Shaping a minibinder against the molybdopterin synthase catalytic subunit

A site that mixes aromatic rings and other nonpolar groups with charged side chains poses a double problem: a binder has to cover the greasy surface without stranding the charges away from water or a partner. The molybdopterin synthase catalytic subunit from Pentapetalae presented such a site to a 65-residue minibinder.

Target sequence: MAGEEEEERNLIEILEENIPIDITKYINYVQSPHCGAISTFAGTTRDTFEGKTVLELRYEAYVPMAIRCIKSICTSARSSWNLSSIAVAHRLGPVPVGEISVFIATSSVHREDSLDACKFMIDEVKASVPIWKKEVYSNGEVWKENSEFLERKDELVVPSHGRKCCGKKVMVIE

Starting binder sequence: QKVNTEGLSPPAAATFESFVRFLRERPHSSQERREILAEMFLDFMEDLGLYSELLREELMKFVRQ

Folding the sequences together gives this model.
């Protein structure tokens, strides 16, 4: 059936607190004898930000909405590149320094598709998926949001007068 | 502190209440962030076929308290 969009070709997981990302799981998922390339991205918690020592990042999301947004990004990637499989995993809760918070794997027949799509995927996840982070520093708490997310969504969020443009395009009313 | 879900379909009410619970657990979010998340949630609900003007009114009332 041609409608196998999500369950057979995409693996999307938002992991509960204290469940680390097992990257081998996602690499194995996207692997196929028909593919000559797998590309991956792993986002990790760094130990410093703006001169302060970071102890951990804490991630929060309304999971049903985050999954739907990631599904939409997968659809966009497949519209631009010829991909076999996509895997995306993101942790919630505390992610200590050095641990992986987000992992993306893409597979394709030739490397250009998987490499380009993988970069697109991480850029879009950070820009448009409502997963925010709080940074916990050694000298006290400084709570920060994903600045890329707010920047992108400010451009897209426009109140509408009871109607929508096709394709969920955000309209500027002013 | 309870939202009014009368007039919403059962799945819309359940989803709305779960989102409200999520927001209540995070009272330190800026007003701007909460409103952006609310608009994204309304788009999410529309994709599910669960949007209504009543939902928008109750959500925005909650968010702007």

All structures and outcomes here came from computational prediction and scoring of the interface, and none was measured.

In the starting model, the binder's first helix and the following loop lay against target E60, A61, Y62 and W132. Its second helix also met Y62 and W132, and reached target residues including P64, M65, R68 and F149. Each mutant was made from the running best, initially this design, and compared with it.

The first mutant changed R to N at position 33 and F to Y at position 44, and predicted affinity stayed about level. Binder N33 replaced a salt bridge to target E145 with a hydrogen bond and left W132. Binder Y44 covered target P64, M65 and R68 as phenylalanine had, suggesting room for a hydroxyl. Neither mutation was kept.

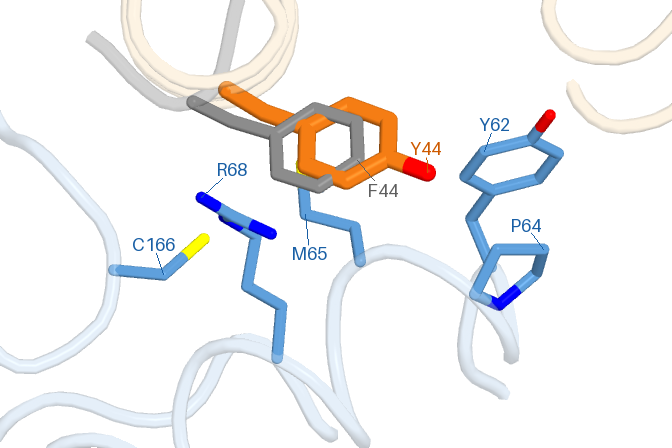
F to Y at position 44 near target P64, M65 and R68, with the old side chain gray, the new one orange and target residues blue. In every panel, a dashed line is a polar contact in that particular model; the discussion ignores those that don't recur across predictions.

Changing F to V at position 22 and D to S at position 47 was predicted to diminish binding greatly. The smaller V22 still touched target Y62 and W132 but no longer A61, while binder S47 hydrogen-bonded to target R68. The binder shifted, and its S18 lost a hydrogen bond to target Y62.

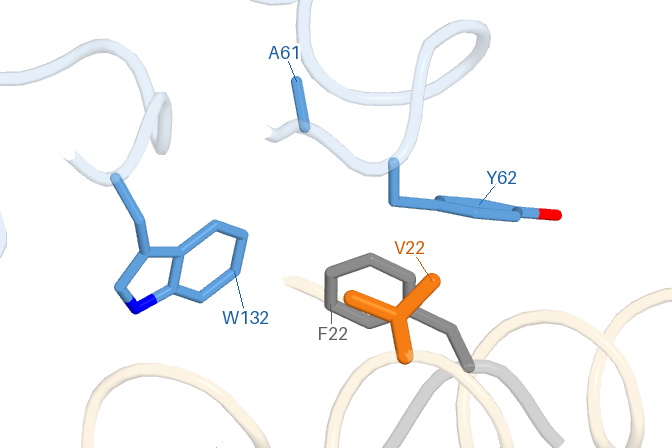
F to V at position 22, with target A61, Y62 and W132.

With I to T at position 36 and F to P at position 44, the mutant scored far below the running best. The original residues had touched target K153, P64, M65 and R68, but the mutant could not be placed reliably. Proline lacks the amide hydrogen that a helix uses for bonding, so it may have disrupted the second helix.

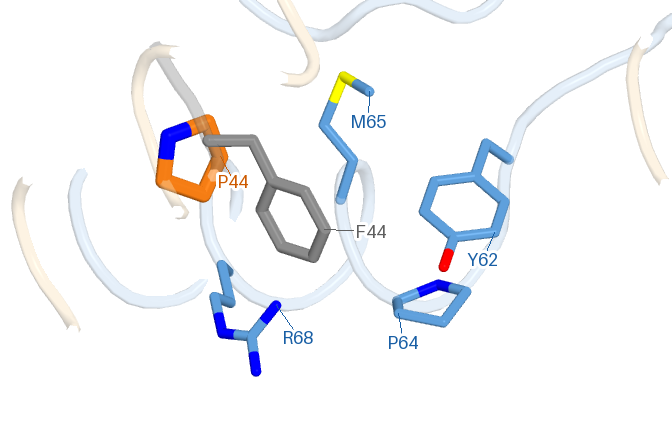
F to P at position 44, with target Y62, P64, M65 and R68.

After F to W at position 19 and E to Q at position 46, predicted affinity decreased. Binder W19 reached target M65 as well as Y62, while position 46 had no stable partner either way. The binder moved and gained contacts elsewhere, but its F41 left target Y62 and its D47 lost a hydrogen bond to target R68. The larger ring may have displaced its neighbors.

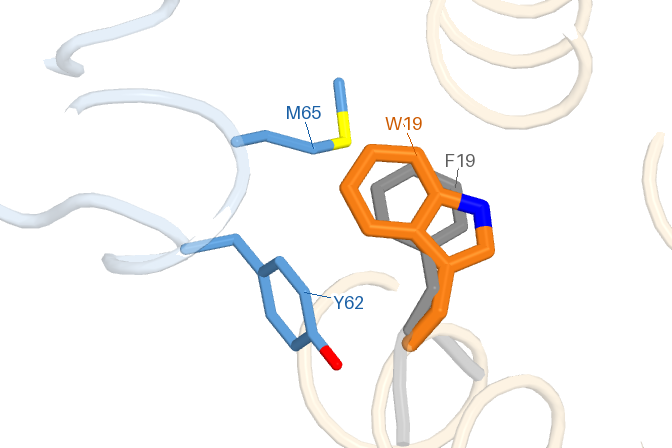
F to W at position 19, with target Y62 and M65.

Pairing E to R at position 32 with R to K at position 33 was predicted to boost binding. Binder R32 hydrogen-bonded to the backbone of target L150, where glutamate had made no lasting contact. Binder K33 stayed on target W132 but gave up L150 and the salt bridge to E145. Neither mutation could be credited alone, and both entered the running best.

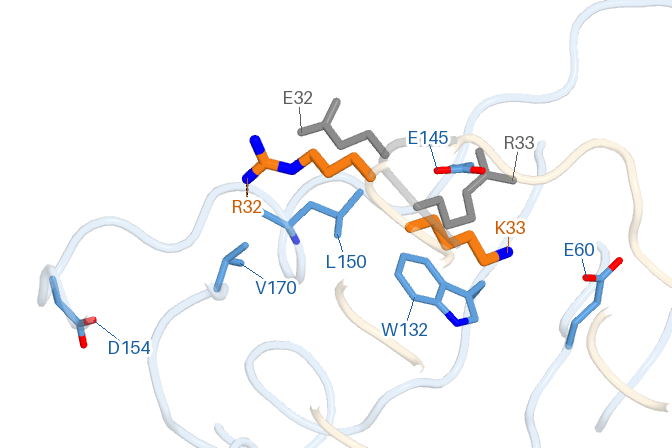
E to R at position 32 and R to K at position 33, with target W132, E145, L150 and D154.

The next mutant carried T to H at position 15 and F to V at position 22, and predicted affinity decreased sharply. Binder H15 lay against target Y62 and hydrogen-bonded to it, and binder V22 retained the ring's partners and added W132. However, the binder shifted and its S18 again lost the bond to target Y62, so keeping the same neighbors need not mean keeping the same fit.

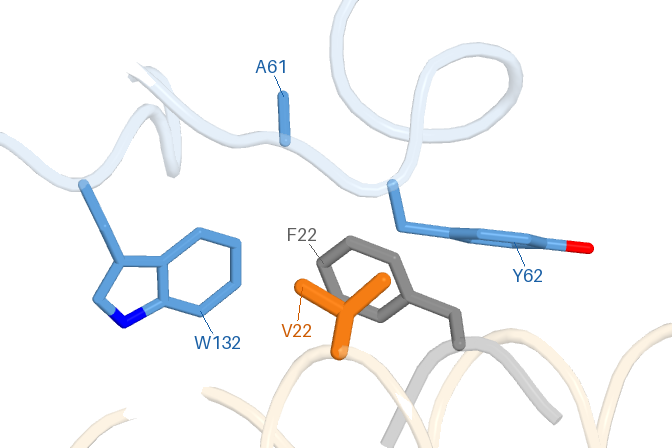
F to V at position 22, with target A61, Y62 and W132.

A mutant combining H to Y at position 28, S to L at position 29, K to L at position 33 and D to E at position 43 scored above the running best. In the binder's loop, two previously little-used positions engaged: Y28 hydrogen-bonded to target E60, and L29 rested on target W132. Binder L33 spanned target W132, E145 and F149, and binder E43 met target G162. Fuller nonpolar cover of W132 plausibly outweighed losses such as the salt bridge from binder R26 to target E60. All four mutations were carried forward.

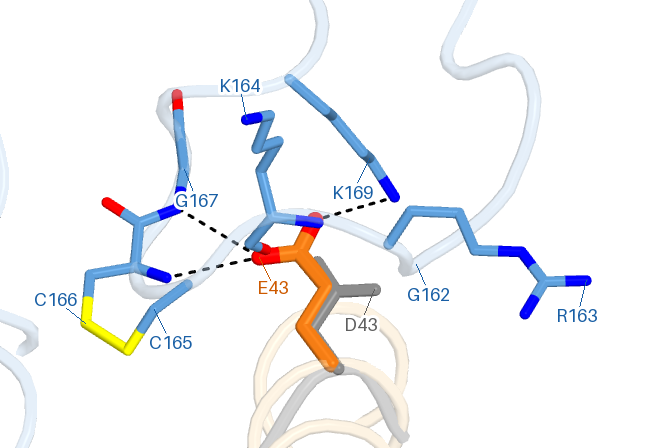
D to E at position 43, with target G162, R163, K164 and C165.

Together, F to L at position 19, F to V at position 22, Y to F at position 28 and L to F at position 48 were predicted to diminish binding severely. Binder L19 stayed on target Y62, but binder V22 kept only target W132. Lacking the hydroxyl, binder F28 lost the bond to target E60. The binder shifted, and new packing between its F48 and target R68 apparently could not compensate.

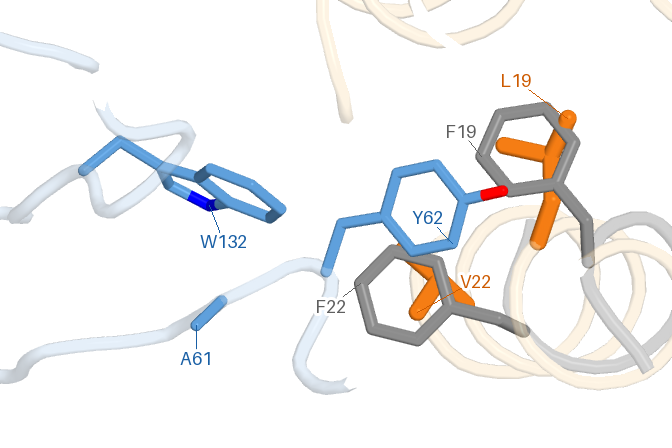
F to V at position 22 and F to L at position 19, with target A61, Y62 and W132.

Changing R to F at position 32 and L to I at position 37 left predicted affinity essentially unchanged. Binder F32 only grazed target L150, losing arginine's hydrogen bond there and its salt bridge to target D154. Binder I37 kept target W132 and added F149. The effects may have been small or offsetting, and the running best stood.

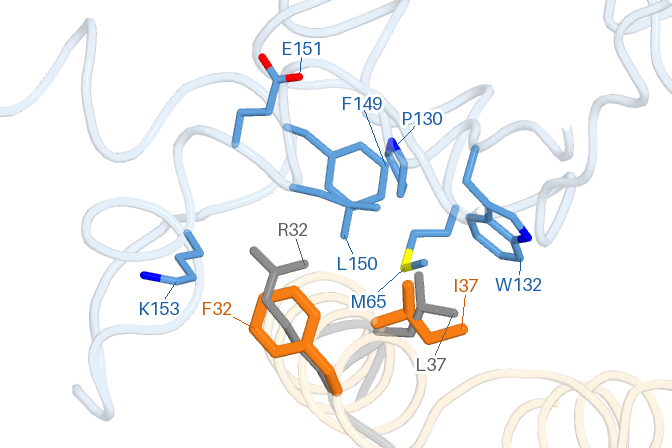
R to F at position 32 and L to I at position 37, with target W132, F149 and L150.

A mutant with Y to H at position 28, L to I at position 29, R to E at position 32 and E to D at position 43 scored on a par with the running best and was not kept. Binder H28 preserved the hydrogen bond to target E60, and binder I29 still covered target W132. Positions 32 and 43 lost their firm contacts, which suggests that these were dispensable here.

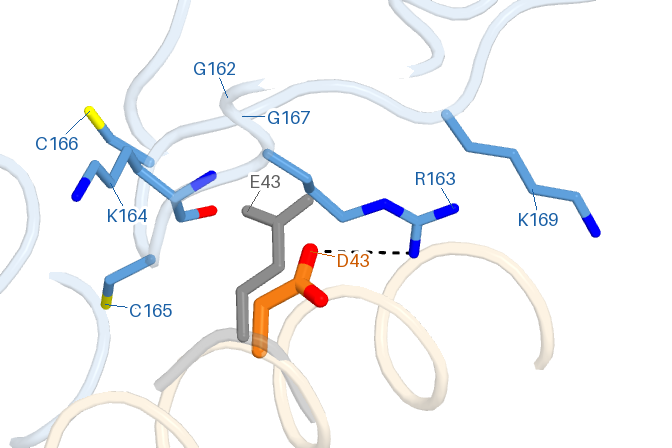
E to D at position 43, with target G162, R163, K164 and C165.

With R to E at position 21, F to V at position 22, Y to W at position 28 and D to S at position 47, predicted affinity hardly moved. Position 21 remained out of contact, and binder V22 lost target A61. Binder W28 left target E60, but binder R26 regained its salt bridge there, and S47 hydrogen-bonded to target R68. The same V22 and S47 had fared poorly in the starting design; perhaps the remodeled loop now helped hold the binder in place. The running best was retained.

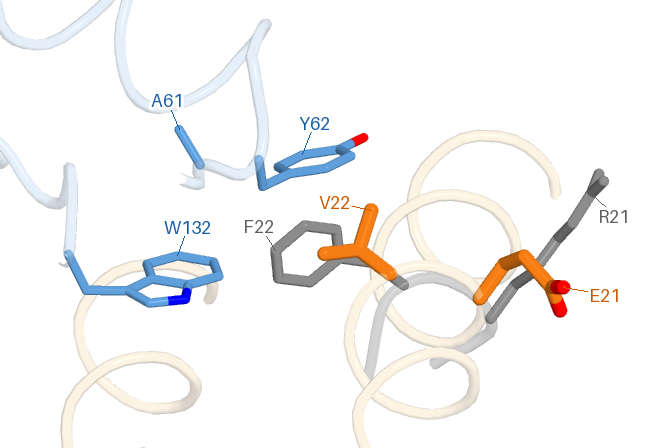
F to V at position 22 and R to E at position 21, with target A61, Y62 and W132.

Introducing S to Y at position 18, F to I at position 22, R to K at position 26 and E to W at position 43 greatly decreased predicted affinity. Binder Y18 traded a hydrogen bond to target Y62 for packing, and binder I22 lost target A61 and W132. Binder K26 paired with target E60, and binder W43 reached target C165, K168 and V170, but these gains came with a shifted pose.

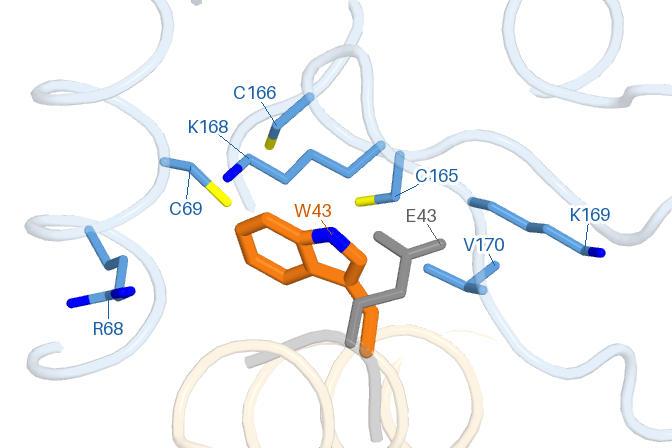
E to W at position 43, with target C165, K168 and V170.

The mutant bearing F to I at position 41 and L to G at position 48 scored far below the running best. Binder I41 touched target M65 instead of Y62, and binder F44 lost target P64. Binder L48 had only brushed target R68, but flexible glycine may have loosened the helix, so either mutation could have been responsible.

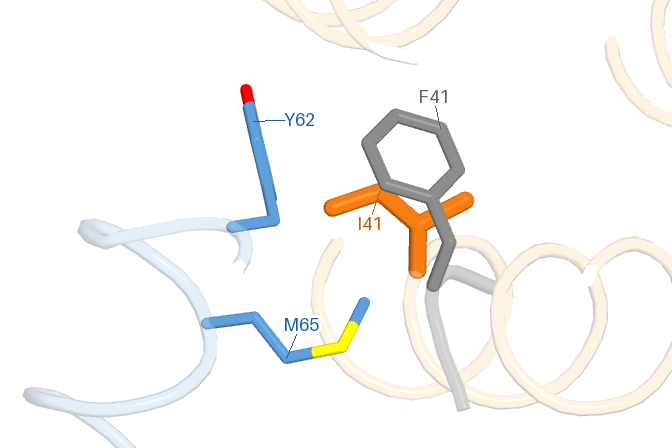
F to I at position 41, with target Y62 and M65.

Changing R to V at position 32 and E to V at position 46 was predicted to leave binding much the same, and neither was kept. Binder V32 lost the bonds to target L150 and D154, while position 46 still lacked a partner. Again, arginine's attractive-looking contacts seemed to matter little, perhaps because water competes for such bonds.

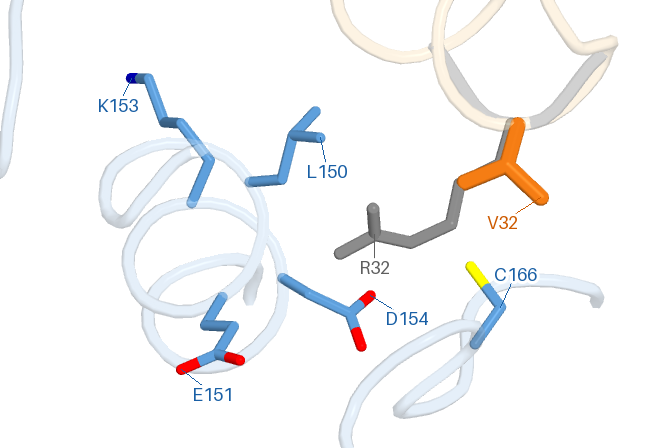
R to V at position 32, with target L150 and D154.

After S to I at position 18, Y to K at position 28, S to T at position 30 and F to I at position 44, predicted affinity decreased steeply. Binder I18 and K28 lost the hydrogen bonds to target Y62 and E60, respectively, and binder T30 exchanged a backbone bond to target E145 for packing. Binder I44 no longer reached target P64, and binder F41 left target Y62. No single loss could be blamed.

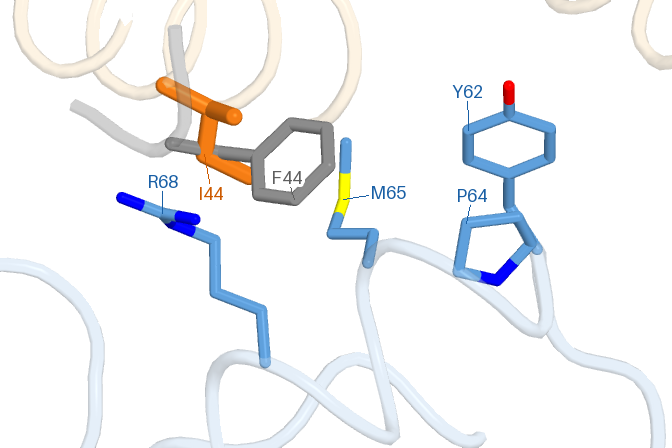
F to I at position 44, with target Y62, P64, M65 and R68.

Combining M to I at position 40, F to Y at position 41, E to Y at position 43 and D to W at position 47 was predicted to diminish binding greatly. Binder I40 lost target F149, binder Y41 moved from target Y62 to M65, and the uncharged W47 gave up the salt bridge to target R68. A new hydrogen bond from binder Y43 to the backbone of target C166 was apparently too little in return.

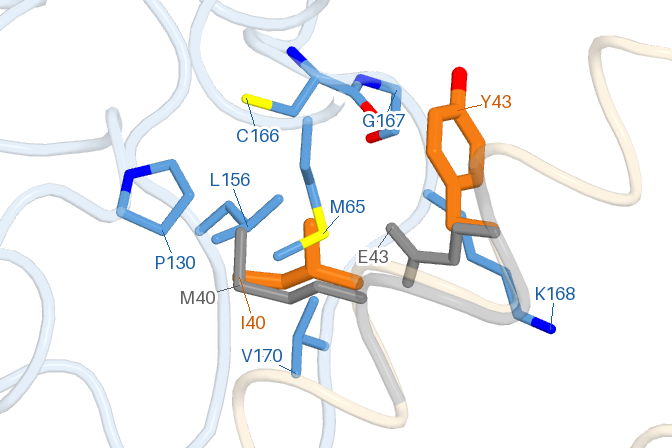
M to I at position 40 and E to Y at position 43, with target M65, P130 and C166.

A mutant with F to I at position 22, R to L at position 32, L to Y at position 37 and L to M at position 42 scored far below the running best. Binder I22 lost target A61 and Y62, while binder L32 and M42 had no stable partners. Binder Y37 spread across target P130, W132 and F149, but binder L33 came off that tryptophan, possibly through crowding.

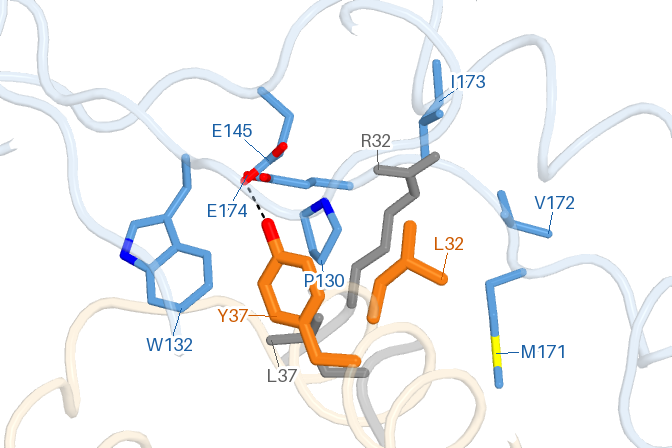
L to Y at position 37 and R to L at position 32, with target P130, W132 and E145.

The overall best design scored far above the start, with a confidently predicted interface. Its net mutations were H to Y at position 28, S to L at position 29, E to R at position 32, R to L at position 33 and D to E at position 43.

Final binder sequence: QKVNTEGLSPPAAATFESFVRFLRERPYLSQRLREILAEMFLEFMEDLGLYSELLREELMKFVRQ

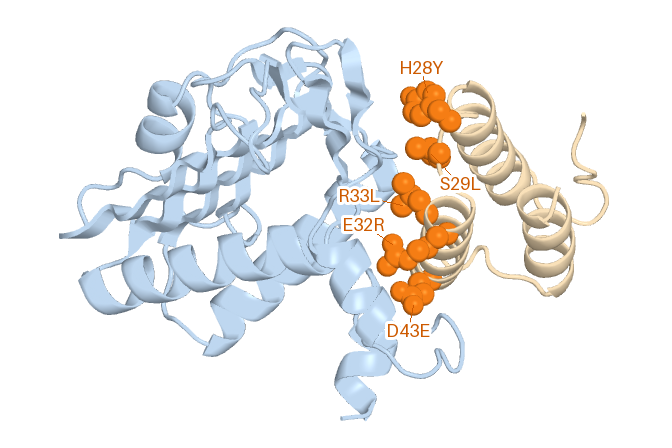
The whole final complex, with the target pale blue, the binder pale orange and side chains that differ from the start as orange spheres.

The predictions favored a binder that surrounded target Y62 with phenylalanines at positions 19, 22 and 41 and a small hydrogen-bonding residue at 18. They favored aliphatic side chains at 29, 33 and 37 against target W132, and a hydrogen-bonding ring, tyrosine or histidine, at 28 facing target E60. An aromatic ring at 44 suited target P64, M65 and R68, flanked by the binder's M40 and a small polar or acidic residue at 47. Position 32 tolerated varied chemistry, and either acid served at 43. Because mutations came in groups, the cautions remained inferences: avoid proline or glycine in the second helix, extra bulk at 18, 19, 37 or 43, and removal of the interface phenylalanines, which was tolerated only once, at position 22.